How do you cover a protein surface that is strongly charged in one place and greasy right beside it? This site on 5-formyltetrahydrofolate cyclo-ligase from Bacteroidales sets a cluster of arginines next to loops bearing leucine, proline and isoleucine, and a binder has to accommodate both. All the structures and binding effects described here are computed, and none has been checked by experiment.

The target sequence: MLKSEIRSEIRLRKRQFTPERLRELSLRIMQRLTEHPRIAAAKTVLMYYSLPDEPDTHDTIDRLASMGKRILLPVVTGEETMILREYYGEKDLQKGSLSIMEPTGEPFTAYEEIDVAVIPGMAFDTNGNRLGRGRGYYDRFLRPLPYIYKIGVCFDFQKLSCIPTDENDVRMQEIL

The starting minibinder, 78 residues long: GTEEQAAIQMAIEDFKDLLSEDMDEAFADLKDRAALISPELLRAAEEFEEYAYSPEGQENRPRLQGIAAEHFGPLLEQ

Predicted starting complex, target first:
Amino acid sequence: MLKSEIRSEIRLRKRQFTPERLRELSLRIMQRLTEHPRIAAAKTVLMYYSLPDEPDTHDTIDRLASMGKRILLPVVTGEETMILREYYGEKDLQKGSLSIMEPTGEPFTAYEEIDVAVIPGMAFDTNGNRLGRGRGYYDRFLRPLPYIYKIGVCFDFQKLSCIPTDENDVRMQEIL
Amino acid sequence: GTEEQAAIQMAIEDFKDLLSEDMDEAFADLKDRAALISPELLRAAEEFEEYAYSPEGQENRPRLQGIAAEHFGPLLEQ
């Protein structure tokens, strides 16, 4: 099955759920994330600022930050480039080039300090393979940083037995 | 409303994903959804389609994702 066919199937599955139902499913996922040993122990966490059809991180990033963790969010700065900026709260966000809310300020470049990354995707399989939205930002960013513990997060209907991969794809250590 | 804004956001995000795979399908999906969501989104989609299939748009094909983000950005400022 082609990657594009899998993405189309997952988009159809997502559309069968109301926004309220997706938020309800997100609560349990985010509880498990917050209680995860790697998250509990982490000082610096790469998170994502969720789109409406992703597991909802908006409250979770504030909760983790209030516990004293440094929260980093991705910022897309060009056609294929992703950088990180520290999240300091909702007032720090602005609409970015992909209409995704982004923190302002200086880029965070001390990548060796990142303990764990929480990564969204269109689909994940039982081997930790990840299928993204097709633009490759996470794969290009994470490939030179293999030491970061990578947790893929998704709704249960996004978990598949097998997805096609290529040499540029980055594998997750765990799918939550 | 916030539900309308979420629907607009996801239609645009899915459009940008599809645009890299099949431009005809991308516009078909966007216009079908926009017709049910927002007259402003439908108009923006029709305008971008006209651009994308013009000689200039064809010449800028590798950059259409970035151009799309800029074109649809104002619809997400609410």

Each design is compared with the parent sequence, meaning the best one up to that point.

## Design 1: Glu13Asp and Asp17Ala

Both mutations fall in the binder's first helix. Glu13 rests against target Leu51 and forms a salt bridge with target Arg135, while Asp17 pairs with the target's Arg133 and Arg135. The design is predicted to bind worse and is set aside. No reliable bound arrangement emerges. Shortening one acid and removing the other may weaken the charge match, but their effects cannot be separated.

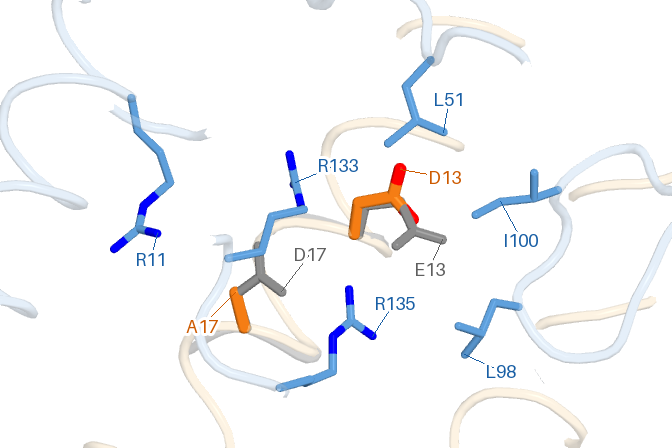
Glu13Asp and Asp17Ala overlaid on the parent's pose, with old side chains in gray, new ones in orange, and target residues including Leu51, Arg133 and Arg135 in blue. Only one of the repeated predictions is pictured each time, with dashes for its possible hydrogen bonds; only those that persist from model to model count as bonds in the text.

## Design 2: Asp14Trp

Binder Asp14, also in helix 1, lies against target Arg11 and bridges to target Arg15 and Arg133, although the target's own Asp53 is close. Tryptophan here is expected to hurt, so the parent sequence stays. The binder's placement becomes uncertain, plausibly because a neutral ring cannot replace a carboxylate among arginines.

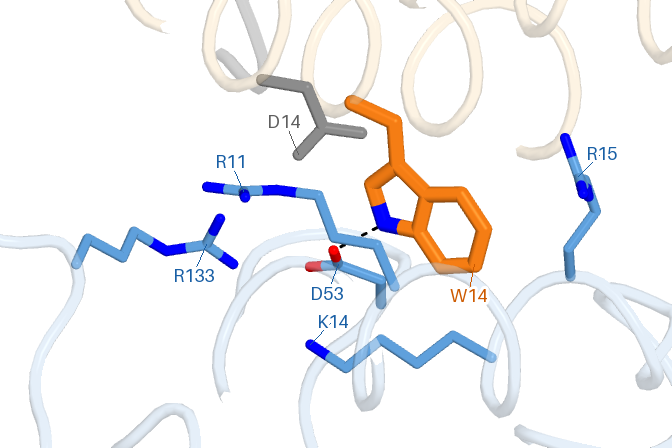
Asp14Trp with target Arg11, Arg15, Asp53 and Arg133.

## Design 3: Glu13Leu, Arg33Tyr and Gln65Arg

Binder Glu13 contacts target Leu51 and Arg135, Arg33 in helix 2 leans on the like-charged target Arg15, and Gln65 in helix 4 grazes target Arg135. The triple mutant is expected to be a weaker binder and is dropped. Without a dependable model of the complex, no single mutation can be blamed.

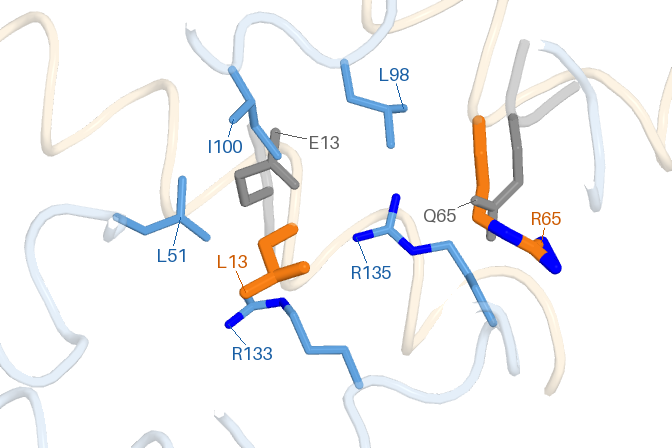
Glu13Leu and Gln65Arg superimposed on the parent's pose, near target Leu51, Leu98 and Arg135.

## Design 4: Asp17Glu

This mutation keeps the charge that binder Asp17 offers to target Arg133 and Arg135 but lengthens the side chain by one carbon. It is predicted to be harmful, and aspartate stays. The complex is no longer well defined, which suggests that the carboxylate's position matters as well as its charge.

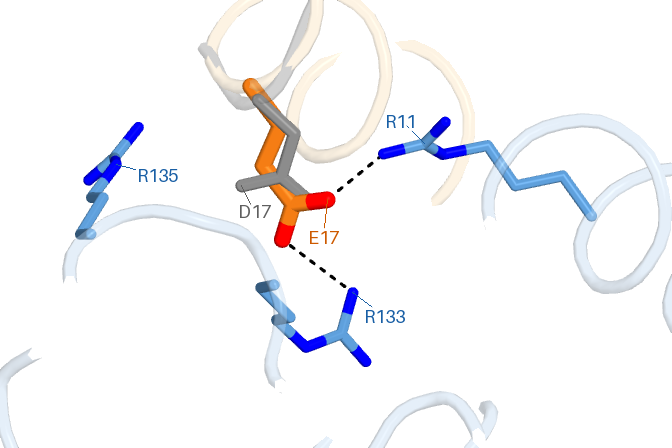
Asp17Glu beside target Arg11, Arg133 and Arg135.

## Design 5: Leu18Ile

Leu18, in the binder's first helix, sits against target Arg11. With its isomer isoleucine, the modelled interface improves, and this becomes the parent sequence. Ile18 still meets Arg11, while binder Glu13 and Asp17 lose their salt bridges to target Arg135. The different branching may seat the helix better, but the contacts do not explain the gain.

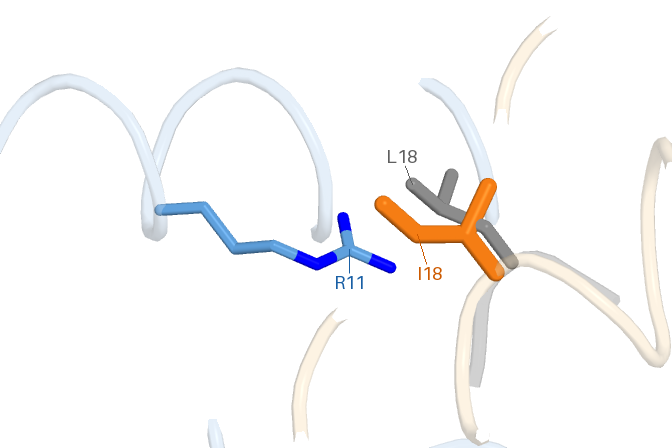
Leu18Ile next to target Arg11.

## Design 6: Asp14Met and Gln65Glu

Binder Asp14 pairs with target Arg15 and Arg133, whereas binder Gln65 only skims target Glu79 and Arg135. Mutating both is predicted to make binding far worse, and neither change is kept. The binder finds no convincing placement. Given Asp14Trp, losing the aspartate is the likelier cause, though Glu65 could contribute.

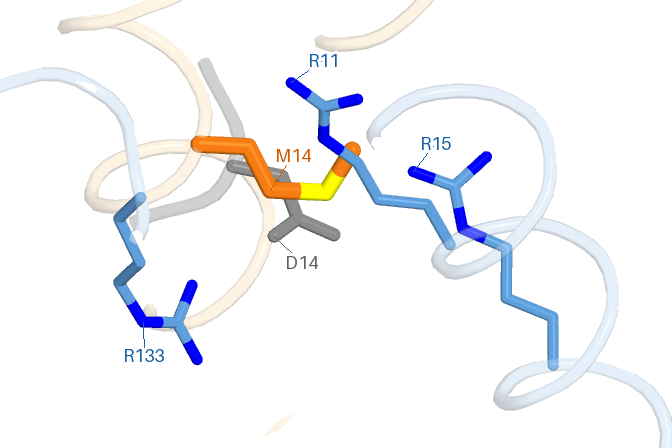
Asp14Met overlaid on the parent's pose among target Arg11, Arg15 and Arg133.

## Design 7: Ala6Gln

Near the start of helix 1, binder Ala6 touches target Pro52. Glutamine is predicted to be harmless but no better, so the parent sequence is unchanged. Gln6 keeps the proline contact, while binder Leu76 loses a backbone hydrogen bond to target Lys95. There seems to be room here for a longer side chain, with little reward.

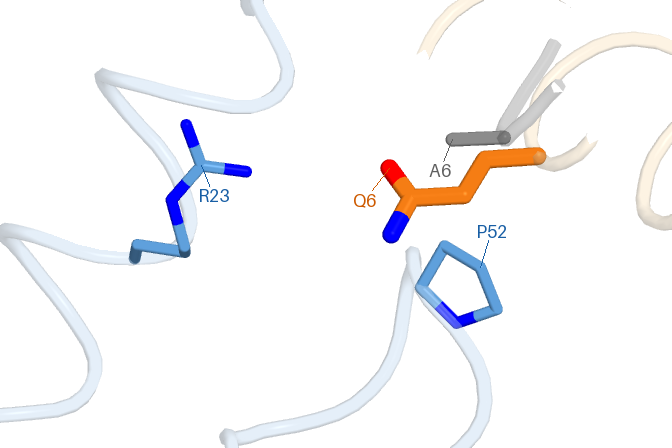
Ala6Gln with target Arg23 and Pro52.

## Design 8: Glu13Val

In the current parent sequence, binder Glu13 lies against target Leu51 and has no salt bridge. Valine is expected to help, and it is carried forward. Val13 makes only light contact with target Leu51, Leu98 and Arg133. Binder Gln9 gains a hydrogen bond to the backbone of target Leu98, while binder Leu76 loses its bond to target Lys95. A small nonpolar residue probably avoids the cost of holding an unpaired charge beside leucines.

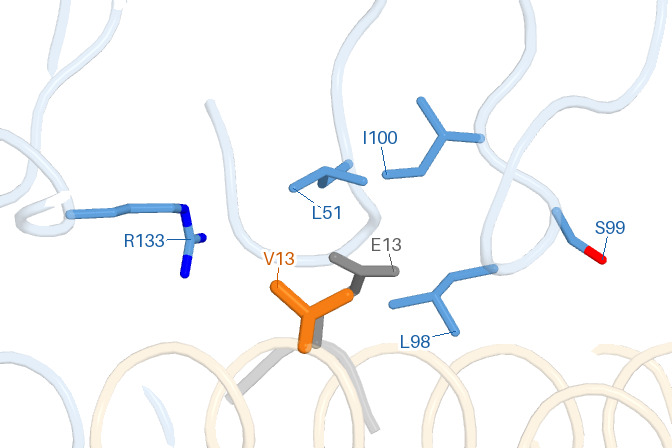
Glu13Val among target Leu51, Leu98, Ile100 and Arg133.

## Design 9: Arg33Ile

Binder Arg33 lies along target Arg15, putting like charges close together. When isoleucine takes its place, the modelled interface deteriorates sharply, so arginine stays. The binder adopts a different pose, with Ile33 against target Pro52. A new hydrophobic spot may favor another docking arrangement, or the arginine may support the original one despite the apparent repulsion.

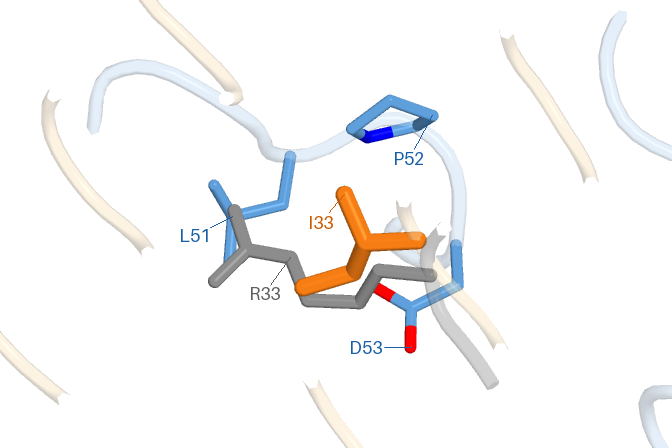
Arg33Ile with the old binder overlaid on the new pose, near target Leu51, Pro52 and Asp53.

## Design 10: Val13Leu and Asp17Met

Binder Val13 brushes the target's leucines, and binder Asp17 forms a salt bridge with target Arg133. This design is expected to be a much weaker binder and goes no further. Its bound position is unresolved. Methionine cannot supply the salt bridge, and leucine may crowd position 13, but either could dominate.

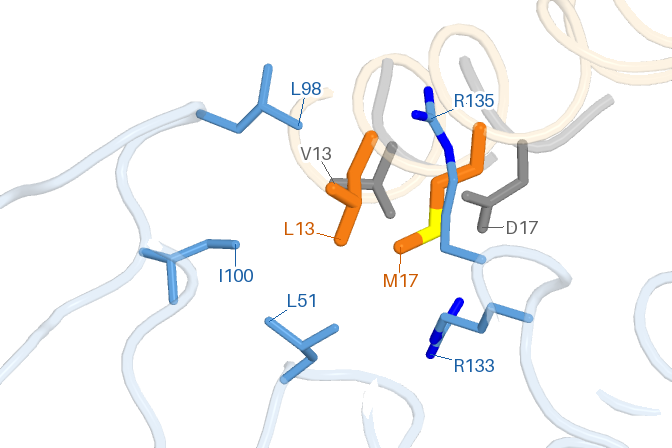
Val13Leu and Asp17Met with target Leu51, Leu98, Arg133 and Arg135.

## Design 11: Gln9Phe

From helix 1, binder Gln9 hydrogen-bonds to the backbone of target Leu98. The phenylalanine version is predicted to bind worse and is not retained. Phe9 settles against target Leu51 and Pro52, and binder Ala6 loses its contact with that proline. The added nonpolar contact apparently fails to repay these losses, since the ring cannot make glutamine's hydrogen bond.

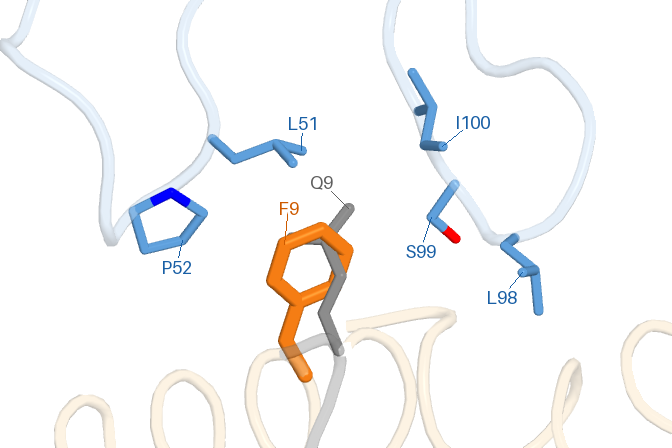
Gln9Phe with target Leu51, Pro52, Leu98 and Ser99.

## Design 12: Asp17Leu and Glu21Tyr

Binder Asp17 pairs with target Arg133. A turn further along the helix, Glu21 touches target Ser4 and bridges to target Arg7. Replacing both acids is expected to hurt badly, leaving the parent sequence in place. No trustworthy pose results, probably because the charge pairing is gone, although Glu21's own share is unknown.

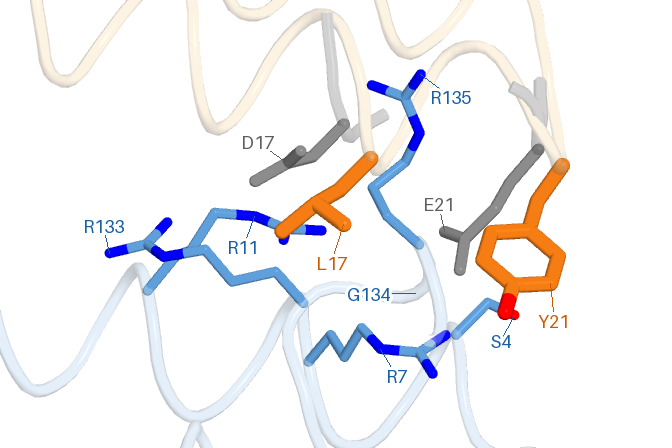
Asp17Leu and Glu21Tyr superimposed on the parent's pose, with target Ser4, Arg7, Arg11 and Arg133.

## Design 13: Gly1Met, Leu36Glu and Gln65Arg

Neither Gly1 at the binder's tip nor Leu36 in helix 2 contacts the target consistently, and binder Gln65 just reaches target Glu79 and Arg135. Together the mutations are predicted to be helpful, and all three join the parent sequence.

Met1 grazes target Ser99, Glu36 has no steady partner, and Arg65 lies against target Arg135 despite their shared charge. Hydrogen bonds appear from binder Gln9 to the backbone of target Ser99 and from binder Ser20 to target Arg135. Arginines can stack their flat ends, which may help here, but the credit belongs to the set.

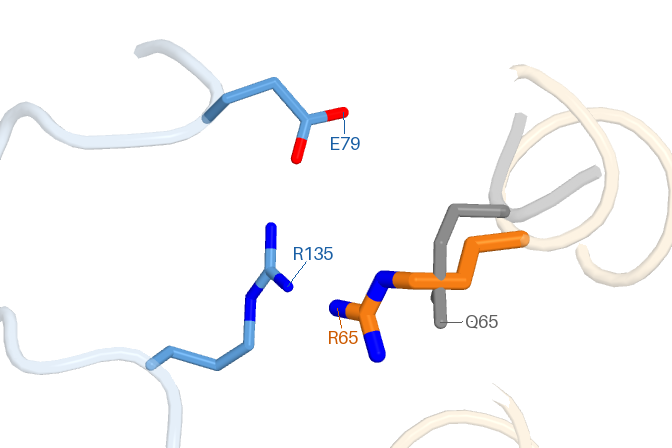
Gln65Arg with target Glu79 and Arg135.

## Design 14: Asp14Gln

Binder Asp14 now rests on target Arg11 and pairs with target Arg133, still near target Asp53. With glutamine, the design is predicted to bind far worse and is discarded. It has no clear docking position. Even a polar replacement falls short, suggesting that attraction to the arginines outweighs any repulsion from Asp53.

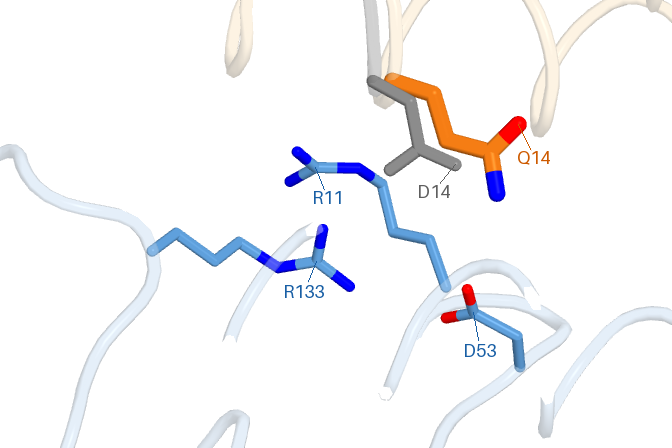
Asp14Gln overlaid on the parent's pose beside target Arg11, Asp53 and Arg133.

## Design 15: Ala6Glu, Glu36Gln and Ala69Glu

On the binder, Ala6 touches target Pro52, Glu36 lacks a regular partner, and Ala69 in helix 4 lightly meets target Ser97 and Leu98. Predicted binding is about the same, so the parent sequence stands. Glu6 keeps the proline contact, Gln36 remains unengaged, and Glu69 hydrogen-bonds to Ser97 while resting on Leu98. That bond may be worth little, or the other mutations may offset it.

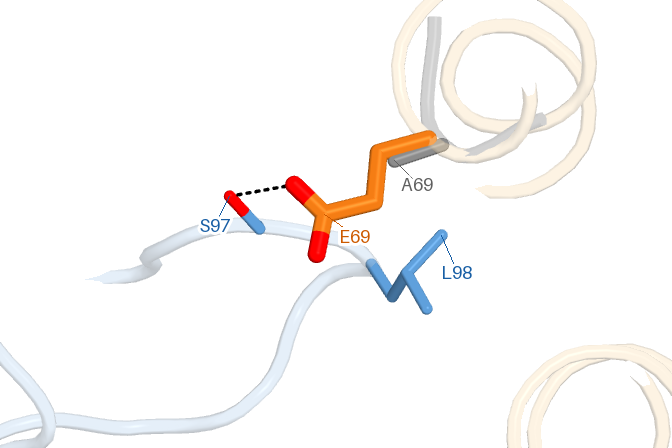
Ala69Glu with target Ser97 and Leu98.

## Design 16: Asp29Tyr and Ala69Glu

Binder Asp29, in helix 2, forms a salt bridge with target Arg15, while binder Ala69 sits at the fringe of target Ser97 and Leu98. The double mutant is expected to be a stronger binder, and both mutations are kept.

Tyr29 lies against target Arg11, and Glu69 again hydrogen-bonds to Ser97 and touches Leu98. Binder Asp32 and Glu36 take over the pairing with Arg15, and binder Gln9 gains contact with target Ile100. Helix 2 may thus gain aromatic packing without leaving Arg15 unpaired, though neither mutation is tested alone.

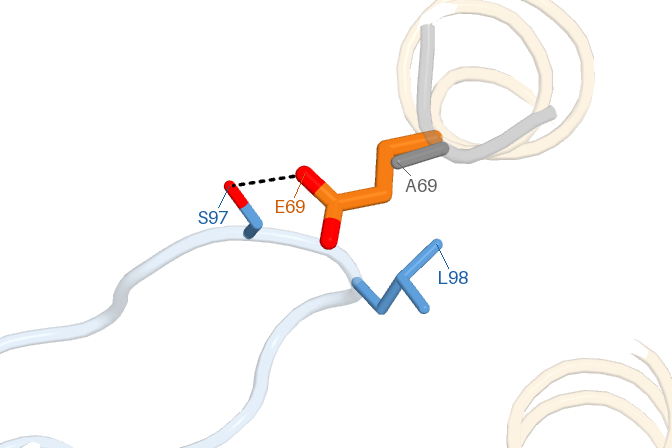
Ala69Glu beside the target's Ser97 and Leu98.

## What this target wants

Design 16 is the best overall and is predicted to bind far better than the start. It carries Gly1Met, Glu13Val, Leu18Ile, Asp29Tyr, Leu36Glu, Gln65Arg and Ala69Glu.

Its sequence: MTEEQAAIQMAIVDFKDILSEDMDEAFAYLKDRAAEISPELLRAAEEFEEYAYSPEGQENRPRLRGIAEEHFGPLLEQ

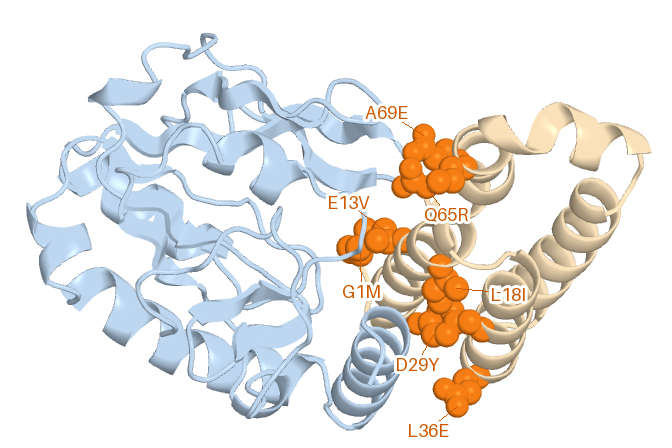
The final complex, with the target in pale blue, the binder in pale orange and side chains that differ from the start as orange spheres.

Above all, the predictions favor aspartates at binder positions 14 and 17, facing target Arg133. Every design that alters either fares worse, even with glutamate at 17. Further acids extend the charge match, with binder Glu21 meeting target Arg7, and binder Asp32 and Glu36 meeting target Arg15.

Around these charges, the models prefer valine at binder position 13 beside the target's leucines, isoleucine at 18 against target Arg11, and glutamine at 9 to bond with the backbone of target Leu98 and Ser99. Binder Tyr29, Arg65 and Glu69 broaden the interface, although their support comes only from combined mutations. Position 6 tolerates longer polar residues.

The changes to avoid, by these predictions, are neutralizing the central aspartates, trading Gln9's hydrogen bonding for a greasy ring, and making binder Arg33 hydrophobic simply because it sits near another positive charge.